# Side-chain preferences of a nanobody modelled against a DUF736 protein

The target is a DUF736 domain-containing protein from Alphaproteobacteria.

Target sequence: MSSKLASLTKNDKDIFVGTLATMAVRTRISIVPNAKAHGDQPDYRIFANGDYEIGAAWKKMSETTGNEYLSVKMAAPELGAMAIYANVIALDQIGEDNVTHLMLWSAREPQASASQMAA

Starting nanobody, numbered sequentially along the chain: QVQLVESGGGLVQAGGSLRLSCAASGFTVSSTAMGWYRQAPGKQRELVAAIFRNGKTKYGDSVKGRFTISRGNAKNTVYLQMNSLSVEDTAVYYCARFVADVRFVDSEDLVDYWGQGTQVTVSS

Predicted structure:
Amino acid sequence: MSSKLASLTKNDKDIFVGTLATMAVRTRISIVPNAKAHGDQPDYRIFANGDYEIGAAWKKMSETTGNEYLSVKMAAPELGAMAIYANVIALDQIGEDNVTHLMLWSAREPQASASQMAA
Amino acid sequence: QVQLVESGGGLVQAGGSLRLSCAASGFTVSSTAMGWYRQAPGKQRELVAAIFRNGKTKYGDSVKGRFTISRGNAKNTVYLQMNSLSVEDTAVYYCARFVADVRFVDSEDLVDYWGQGTQVTVSS
């Protein structure tokens, strides 16, 4: 059973690009830095096909490893009735096709994610 | 060339103990997160234990308190000490190297190298 939703390439402008693939949806996505005015706003916004916003991400620090990751929430009619939660994690070495990060599906508790999703 | 070679499996009586070893070559075991998975007949492969670069550990619920993962950096080896074994622990045990050092290692998508596995059989 695979939990991988996307393989992502992070560029030198801190933008992540790749293909989001679920059972129902296959689309190009970008995770773009957010010029935020307040600390509870997301650090990144997530777009499908260049300009259709489908979600947001927050920088987090793993208590276990001390490494940074992104906590992701995506919600759009095309993704179904429920929000999709995921984590974006960095690979130790650049993978095939210059993949630098993986987006992994998470059965995350909505309470913790909702308190961090200040839209 | 990365290799992972498990040893230490075998037949053991219920209530007994066994220590598995995973000798690594081609990289340093302390430079990556490492783990043990197991697969019982007819079941999906599941995470047993992981050890991260900083030495912190993670365990599957069914083995917590009975199993201990560790590494011996001088021997470039990862260990799994298995105590209080029961028939439900019967499985092939696999050493694994992860591509990332994060707590989300439940997914096999993060494993880039597997050992060939070592059989552990617990008799009652």

All structures and binding changes described here are computed rather than measured, and reflect how a predictive model judges each variant's interface.

## The first half of CDR3

The first variant carries V99→Y in the nanobody's CDR3. The starting design has no reliable placement on the target, so V99 has no assignable partners. Predicted affinity is probably lower with tyrosine. The placement remains uncertain, leaving no contacts to explain the difference, and valine stays.

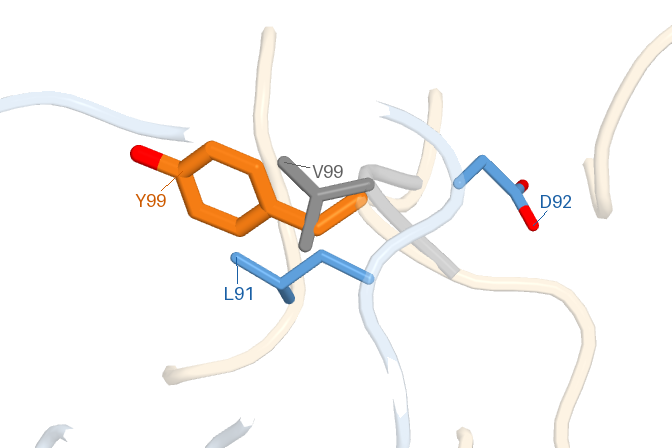
V99→Y is shown with target L91 and D92, with the old side chain in gray, the new one in orange and target residues in blue. Here and below, any dashes link polar atoms that lie close in one sampled model; some don't hold up in repeat predictions, and the text doesn't count them.

R103→T exchanges a long, positively charged CDR3 side chain, also without defined partners, for a short neutral one. Predicted affinity is essentially unchanged. The nanobody still has no settled position, and the edit is not kept.

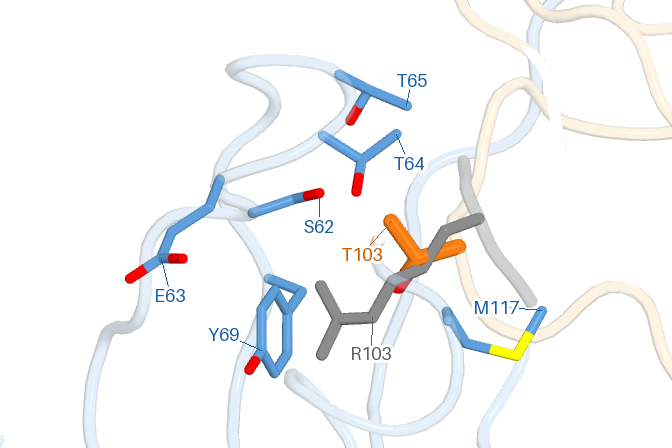
R103→T is shown with target S62, E63, T64, T65, Y69 and M117.

V102→I lengthens a branched hydrophobic residue whose surroundings are likewise undefined. The variant is predicted to bind more weakly than the start. Without a dependable model of the complex, the cost cannot be traced to any contact.

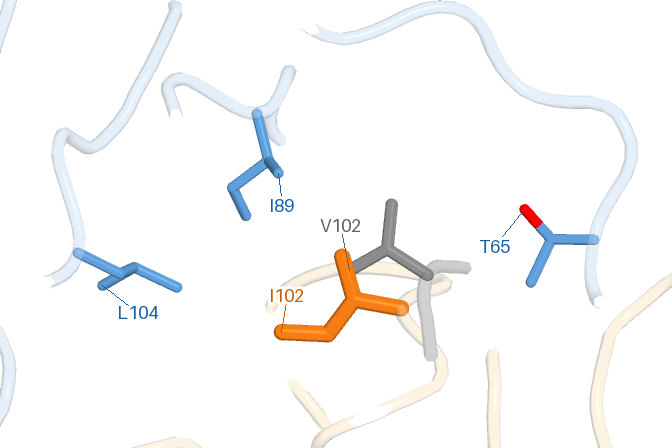
V102→I is drawn beside target T65, I89 and L104.

T32→Y + D101→Y places tyrosines in CDR1 and CDR3, at positions with no established contacts. The pair comes out behind in the prediction. The binding mode stays unresolved, and either edit could be responsible.

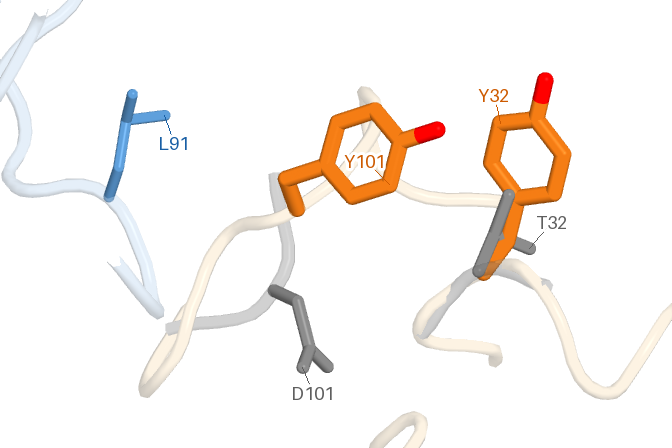
T32→Y + D101→Y is shown near target L91, with the old binder laid onto the new pose.

D101→V + R103→T removes two opposite charges from CDR3, neither with a known partner. Predicted affinity is lower, and the placement is again unreliable. Since R103→T alone makes little difference, the change at position 101 is the likelier cause.

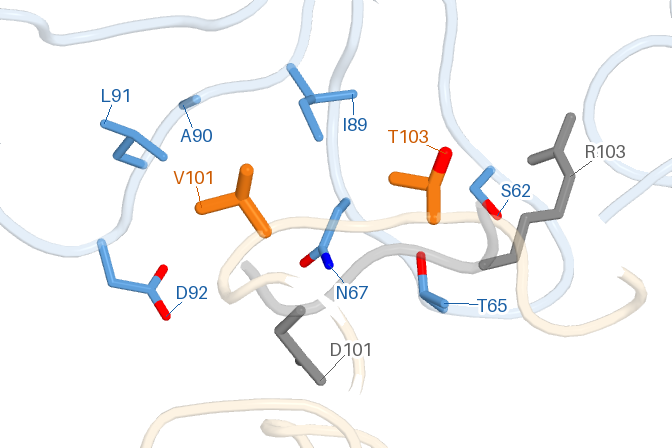
D101→V + R103→T is drawn with target S62, T65, N67 and I89 through D92.

D101→K reverses the charge of the same unplaced aspartate. This variant is predicted to bind more weakly, so the start remains the best design so far. No trustworthy contacts emerge, but losses in variants carrying aromatic, aliphatic and basic replacements suggest that aspartate suits this position.

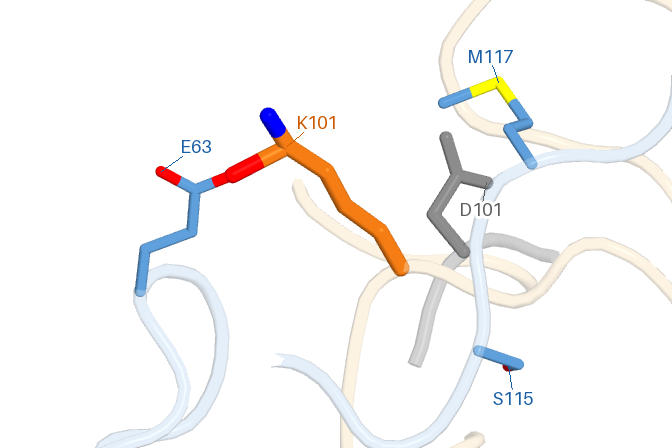
D101→K is shown with target E63, S115 and M117, with the old binder superposed on the new pose.

V102→S replaces the valine, still without assignable partners, with a smaller, polar residue. The variant is predicted to bind far more tightly and becomes the best design so far. The nanobody now has a well-defined position, although its S102 only grazes target T65 and I89. So slight a contact is unlikely to account for the gain. Valine and isoleucine both branch at the β-carbon, which restricts the backbone, and serine may instead let CDR3 adopt a shape that brings its other residues onto the target.

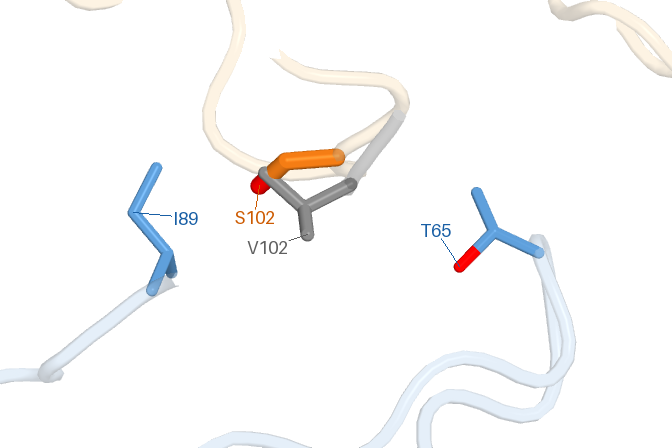
V102→S is drawn with target T65 and I89.

## CDR2, CDR3 and the target loops around T64 and D92

On the S102 background, D101→H replaces an aspartate whose backbone hydrogen-bonds to target N67 and D92. Predicted affinity is far lower. Histidine retains those bonds, rests against target T65 and adds a hydrogen bond to target D92, while binder S102 settles against target I89. Elsewhere, binder R53 loses its salt bridge to target D92, and binder E108 its hydrogen bond to the backbone of target M1. The ring may make its local contacts at the expense of the wider fit, and the edit is dropped.

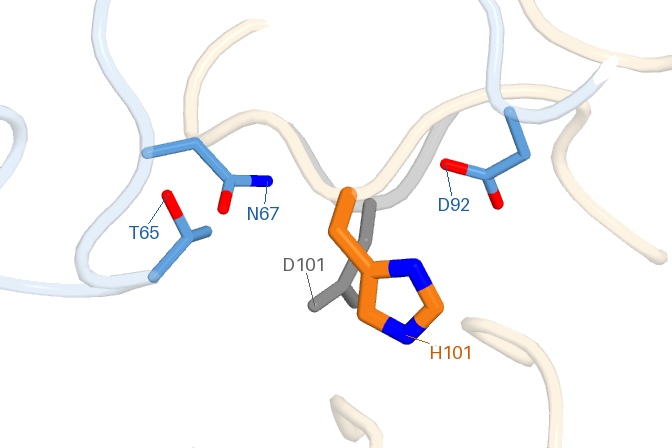
D101→H is shown among target T65, N67 and D92.

K56→T + V99→K removes a lysine from CDR2 and introduces one in CDR3. Binder K56 lies against target T64 and hydrogen-bonds to the backbone of target E63, while binder V99 rests on target L91 and pairs backbone to backbone with target D92. The variant comes out ahead in the prediction, and both edits are carried forward. Binder T56 now bonds to the backbone of target T64, and K99 preserves the valine's contacts. Binder D101 gains a side-chain hydrogen bond to target N67, although binder E108 loses its bond to target M1. Threonine may fit the target loop more closely, and lysine may complement the acidic target D92, but this comparison cannot separate their contributions.

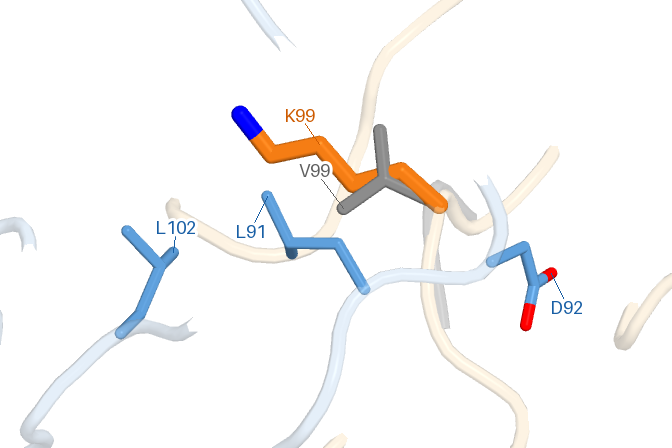
V99→K is drawn with target L91, D92 and L102.

N54→D + D101→H alters two hydrogen-bonding residues. Binder N54 reaches the backbone of target T64, and binder D101 engages target N67 and D92. The variant is predicted to bind much more weakly, and can no longer be placed reliably. Histidine is already costly alone on the preceding background. Aspartate at 54 may add to the loss, because it lacks asparagine's hydrogen-bond donor, but its effect is not isolated.

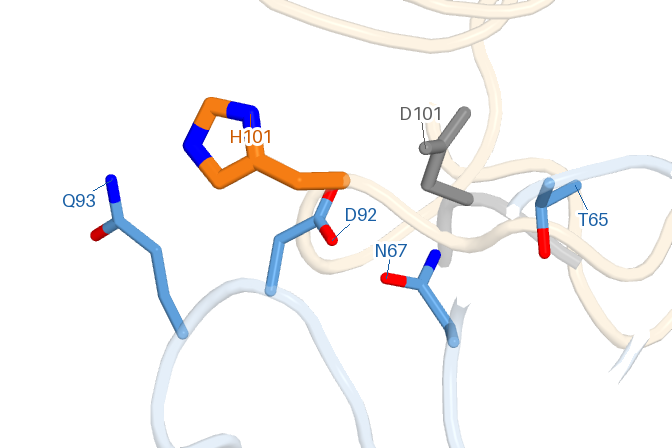
D101→H is shown with target T65, N67, D92 and Q93, with the variant laid onto the earlier design's pose.

T56→F puts an aromatic ring in place of the threonine that bonds to the backbone of target T64. It comes out far behind in the prediction. Phenylalanine leans on that target residue but cannot supply the hydrogen bond. Bonds from binder D101, S107 and D109 to target N67, S3 and S2, respectively, also disappear. The target loop seems to favor a compact polar partner, and added bulk in CDR2 may disturb the seating of CDR3.

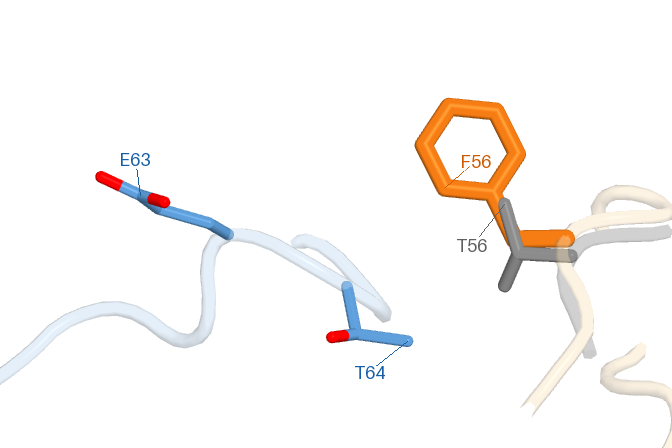
T56→F is drawn beside target E63 and T64.

K99→L substitutes a branched hydrocarbon for the lysine that lies along target L91 and shares a backbone hydrogen bond with target D92. Predicted affinity is much lower. Leucine keeps both interactions, so the contacts do not explain the result. Lysine's positive charge near target D92, or its flexible, unbranched chain, may matter. Either would be consistent with the gain when lysine replaces valine alongside K56→T, and with the lack of benefit from tyrosine.

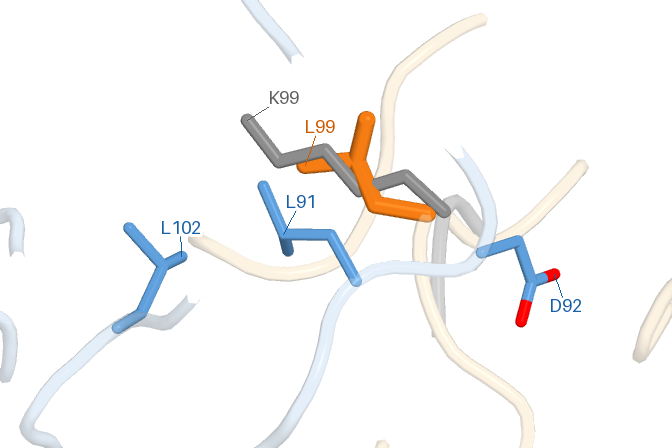
K99→L is shown with target L91, D92 and L102.

## The target's strands and flanking loops

T56→A + F104→P removes the binder hydroxyl that bonds to the backbone of target T64, together with the ring that covers target strand residues Y69, N87 and I89. This variant is predicted to bind far more weakly. Alanine only brushes target T64, and proline retains only target I89, which binder S102 now also presses against. Lost hydrogen bonding, reduced coverage of the strands and proline's constraint on the loop could all contribute, and neither edit can be singled out.

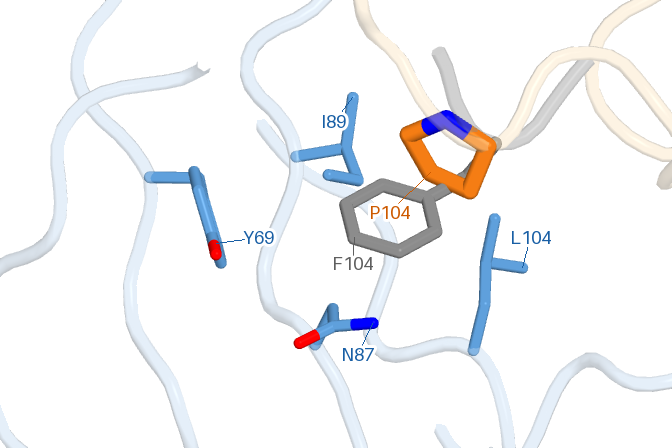
F104→P is drawn with target Y69, N87, I89 and L104.

R53→T shortens and neutralizes the CDR2 residue that forms a salt bridge with target D92. The variant comes out about level in the prediction, and arginine is retained. Threonine makes no persistent target contact. Binder D101 loses its side-chain bond to target N67, while binder E108 regains a bond to the backbone of target M1. The salt bridge appears dispensable, perhaps because pairing the charges barely repays the cost of taking them out of water, or because the regained bond compensates.

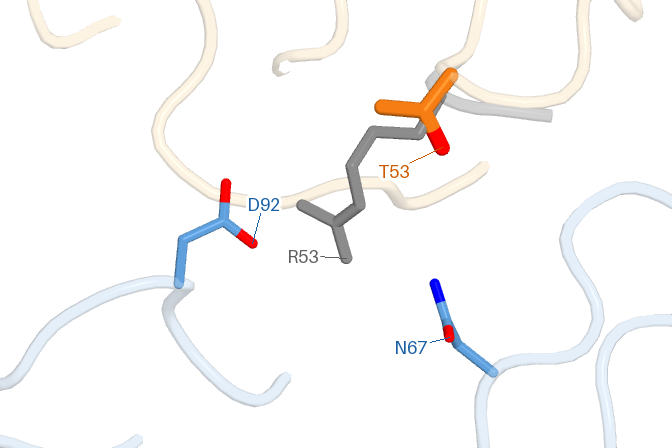
R53→T is shown near target N67 and D92.

R103→E reverses the charge of a CDR3 residue that hydrogen-bonds to target Y69. Predicted affinity is higher, and glutamate joins T56, K99 and S102 in the best design so far. It bonds to target S62 instead. Binder T56 also closes against target T64, and binder E108 bonds to the backbone of target M1 through both its own backbone and its side chain. A carboxylate is a good acceptor for a serine hydroxyl, and this pairing may improve the seating of both loops. The neutral result for R103→T hints that removing arginine is not enough, though that comparison involves an unsettled complex.

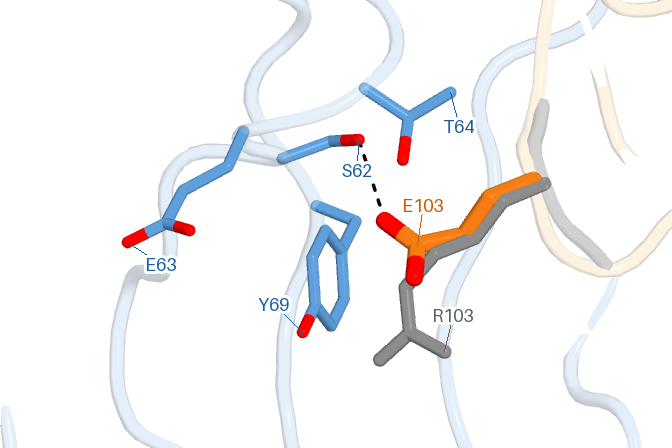
R103→E is drawn with target S62, E63, T64 and Y69.

L110→H introduces a polar ring where the CDR3 leucine nestles against target I89 and L104. The variant falls far behind in the prediction. Histidine keeps contact with target L104 but not with target I89, which binder F104 also releases. The bonds from the backbone of binder D101 to target D92 and from binder S107 to target S3 are lost too. New packing of binder S102 on target I89 and binder E103 on target T64 does not compensate. This hydrophobic patch probably needs an aliphatic partner, which may also steady the rest of CDR3.

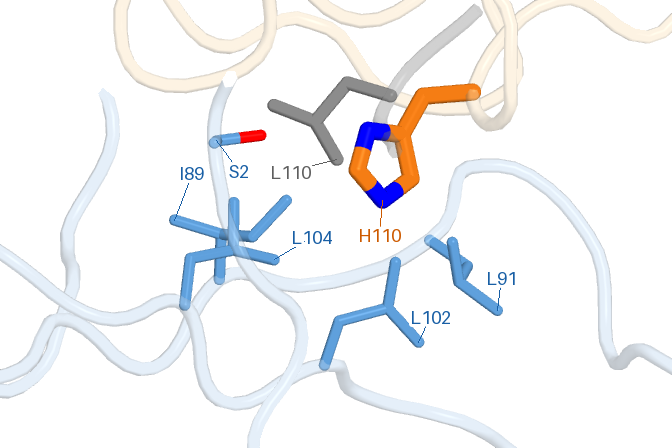
L110→H is shown among target S2, I89, L91, L102 and L104.

## Around target T65 and L91

T57→S + D101→F changes a CDR2 threonine that only skims target T64, along with the aspartate bonded to target N67 and D92. Predicted affinity is far lower, and the nanobody shifts on the target. Binder F101 lies against target T65 without the aspartate's hydrogen bonds, and S57 has no lasting contact. In CDR1, S31 now bonds to target Q93 and T32 meets target D92 and Q93, but binder N54 and T56 lose their hold on target T64. Given the other results at position 101, phenylalanine is the more plausible cause, although the serine is not tested separately.

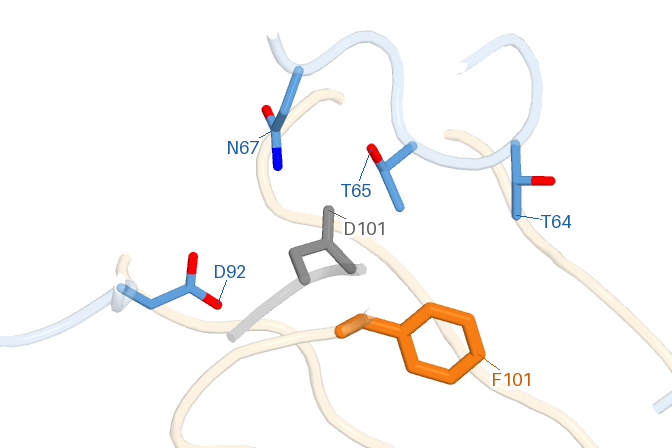
D101→F is drawn with target T64, T65, N67 and D92.

F52→Y + A100→N adds polar groups to two nonpolar binder residues: F52 sits against target T64 and T65, and A100 against target L91. The variant is predicted to bind much more weakly. Tyrosine keeps the ring's contacts, whereas asparagine trades the alanine's packing for a hydrogen bond to the backbone of target A90. Binder D101 gains contact with target T65 but loses its side-chain bond to target N67. Binder N54 also loses a bond to the backbone of target T65, and binder T56 its packing against target T64. Either enlarged side chain may crowd a closely fitted region.

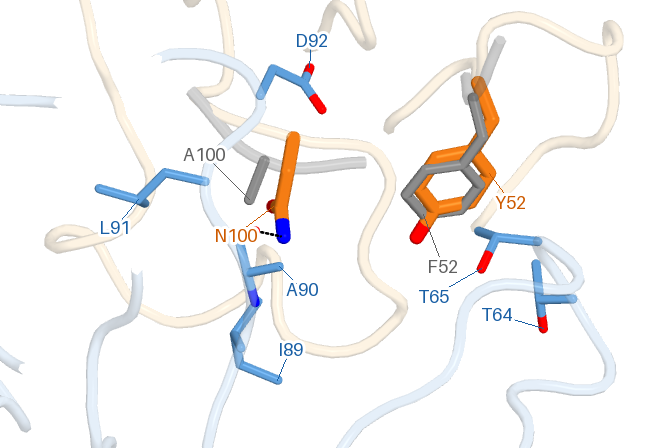
F52→Y + A100→N is shown with target T64, T65 and I89 through D92.

## The interface as a whole

The best design overall carries K56→T + V99→K + V102→S + R103→E. It is predicted to bind far more tightly than the start, with a confidently modelled interface.

Its sequence is: QVQLVESGGGLVQAGGSLRLSCAASGFTVSSTAMGWYRQAPGKQRELVAAIFRNGTTKYGDSVKGRFTISRGNAKNTVYLQMNSLSVEDTAVYYCARFKADSEFVDSEDLVDYWGQGTQVTVSS

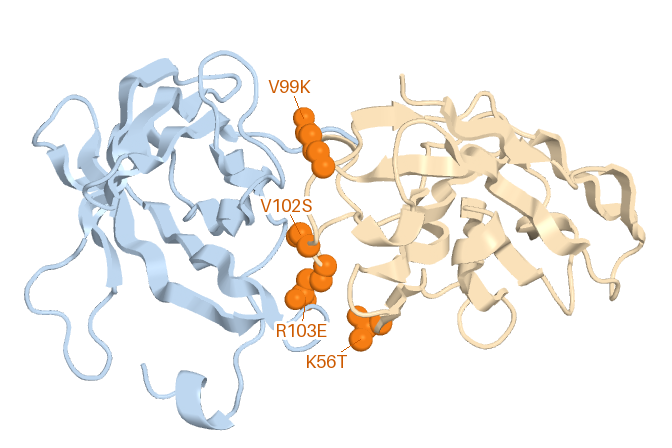
The whole final complex is shown with the target in pale blue, the binder in pale orange and the side chains that differ from the start as orange spheres.

The predictions favor a binder whose CDR3 covers the target's strands with nonpolar side chains: an aromatic F104 over target Y69, N87 and I89, and an aliphatic L110 against target I89 and L104. Between them, the polar binder residues S107, E108 and D109 hydrogen-bond to the target's N-terminal stretch from M1 to K4, although no edit tests them directly.

Earlier in CDR3, the preferred residues are lysine at 99 and probably a small alanine at 100 along target L91, aspartate at 101 facing target N67, a small serine without β-branching at 102, and glutamate at 103 to meet target S62. In CDR2, the modelled interface uses the ring of F52 and the compact hydrogen-bonding side chains of N54 and T56 to hold the target loop at T64 and T65. The salt bridge from binder R53 appears optional.

The predictions disfavor replacing binder D101, or placing valine or isoleucine at 102, phenylalanine at 56, leucine at 99 or histidine at 110. Removing the F104 ring together with the T56 hydroxyl is also costly. Across these variants, a new local contact from a bulkier side chain tends to be worth less in predicted affinity than keeping CDR2 and CDR3 seated together.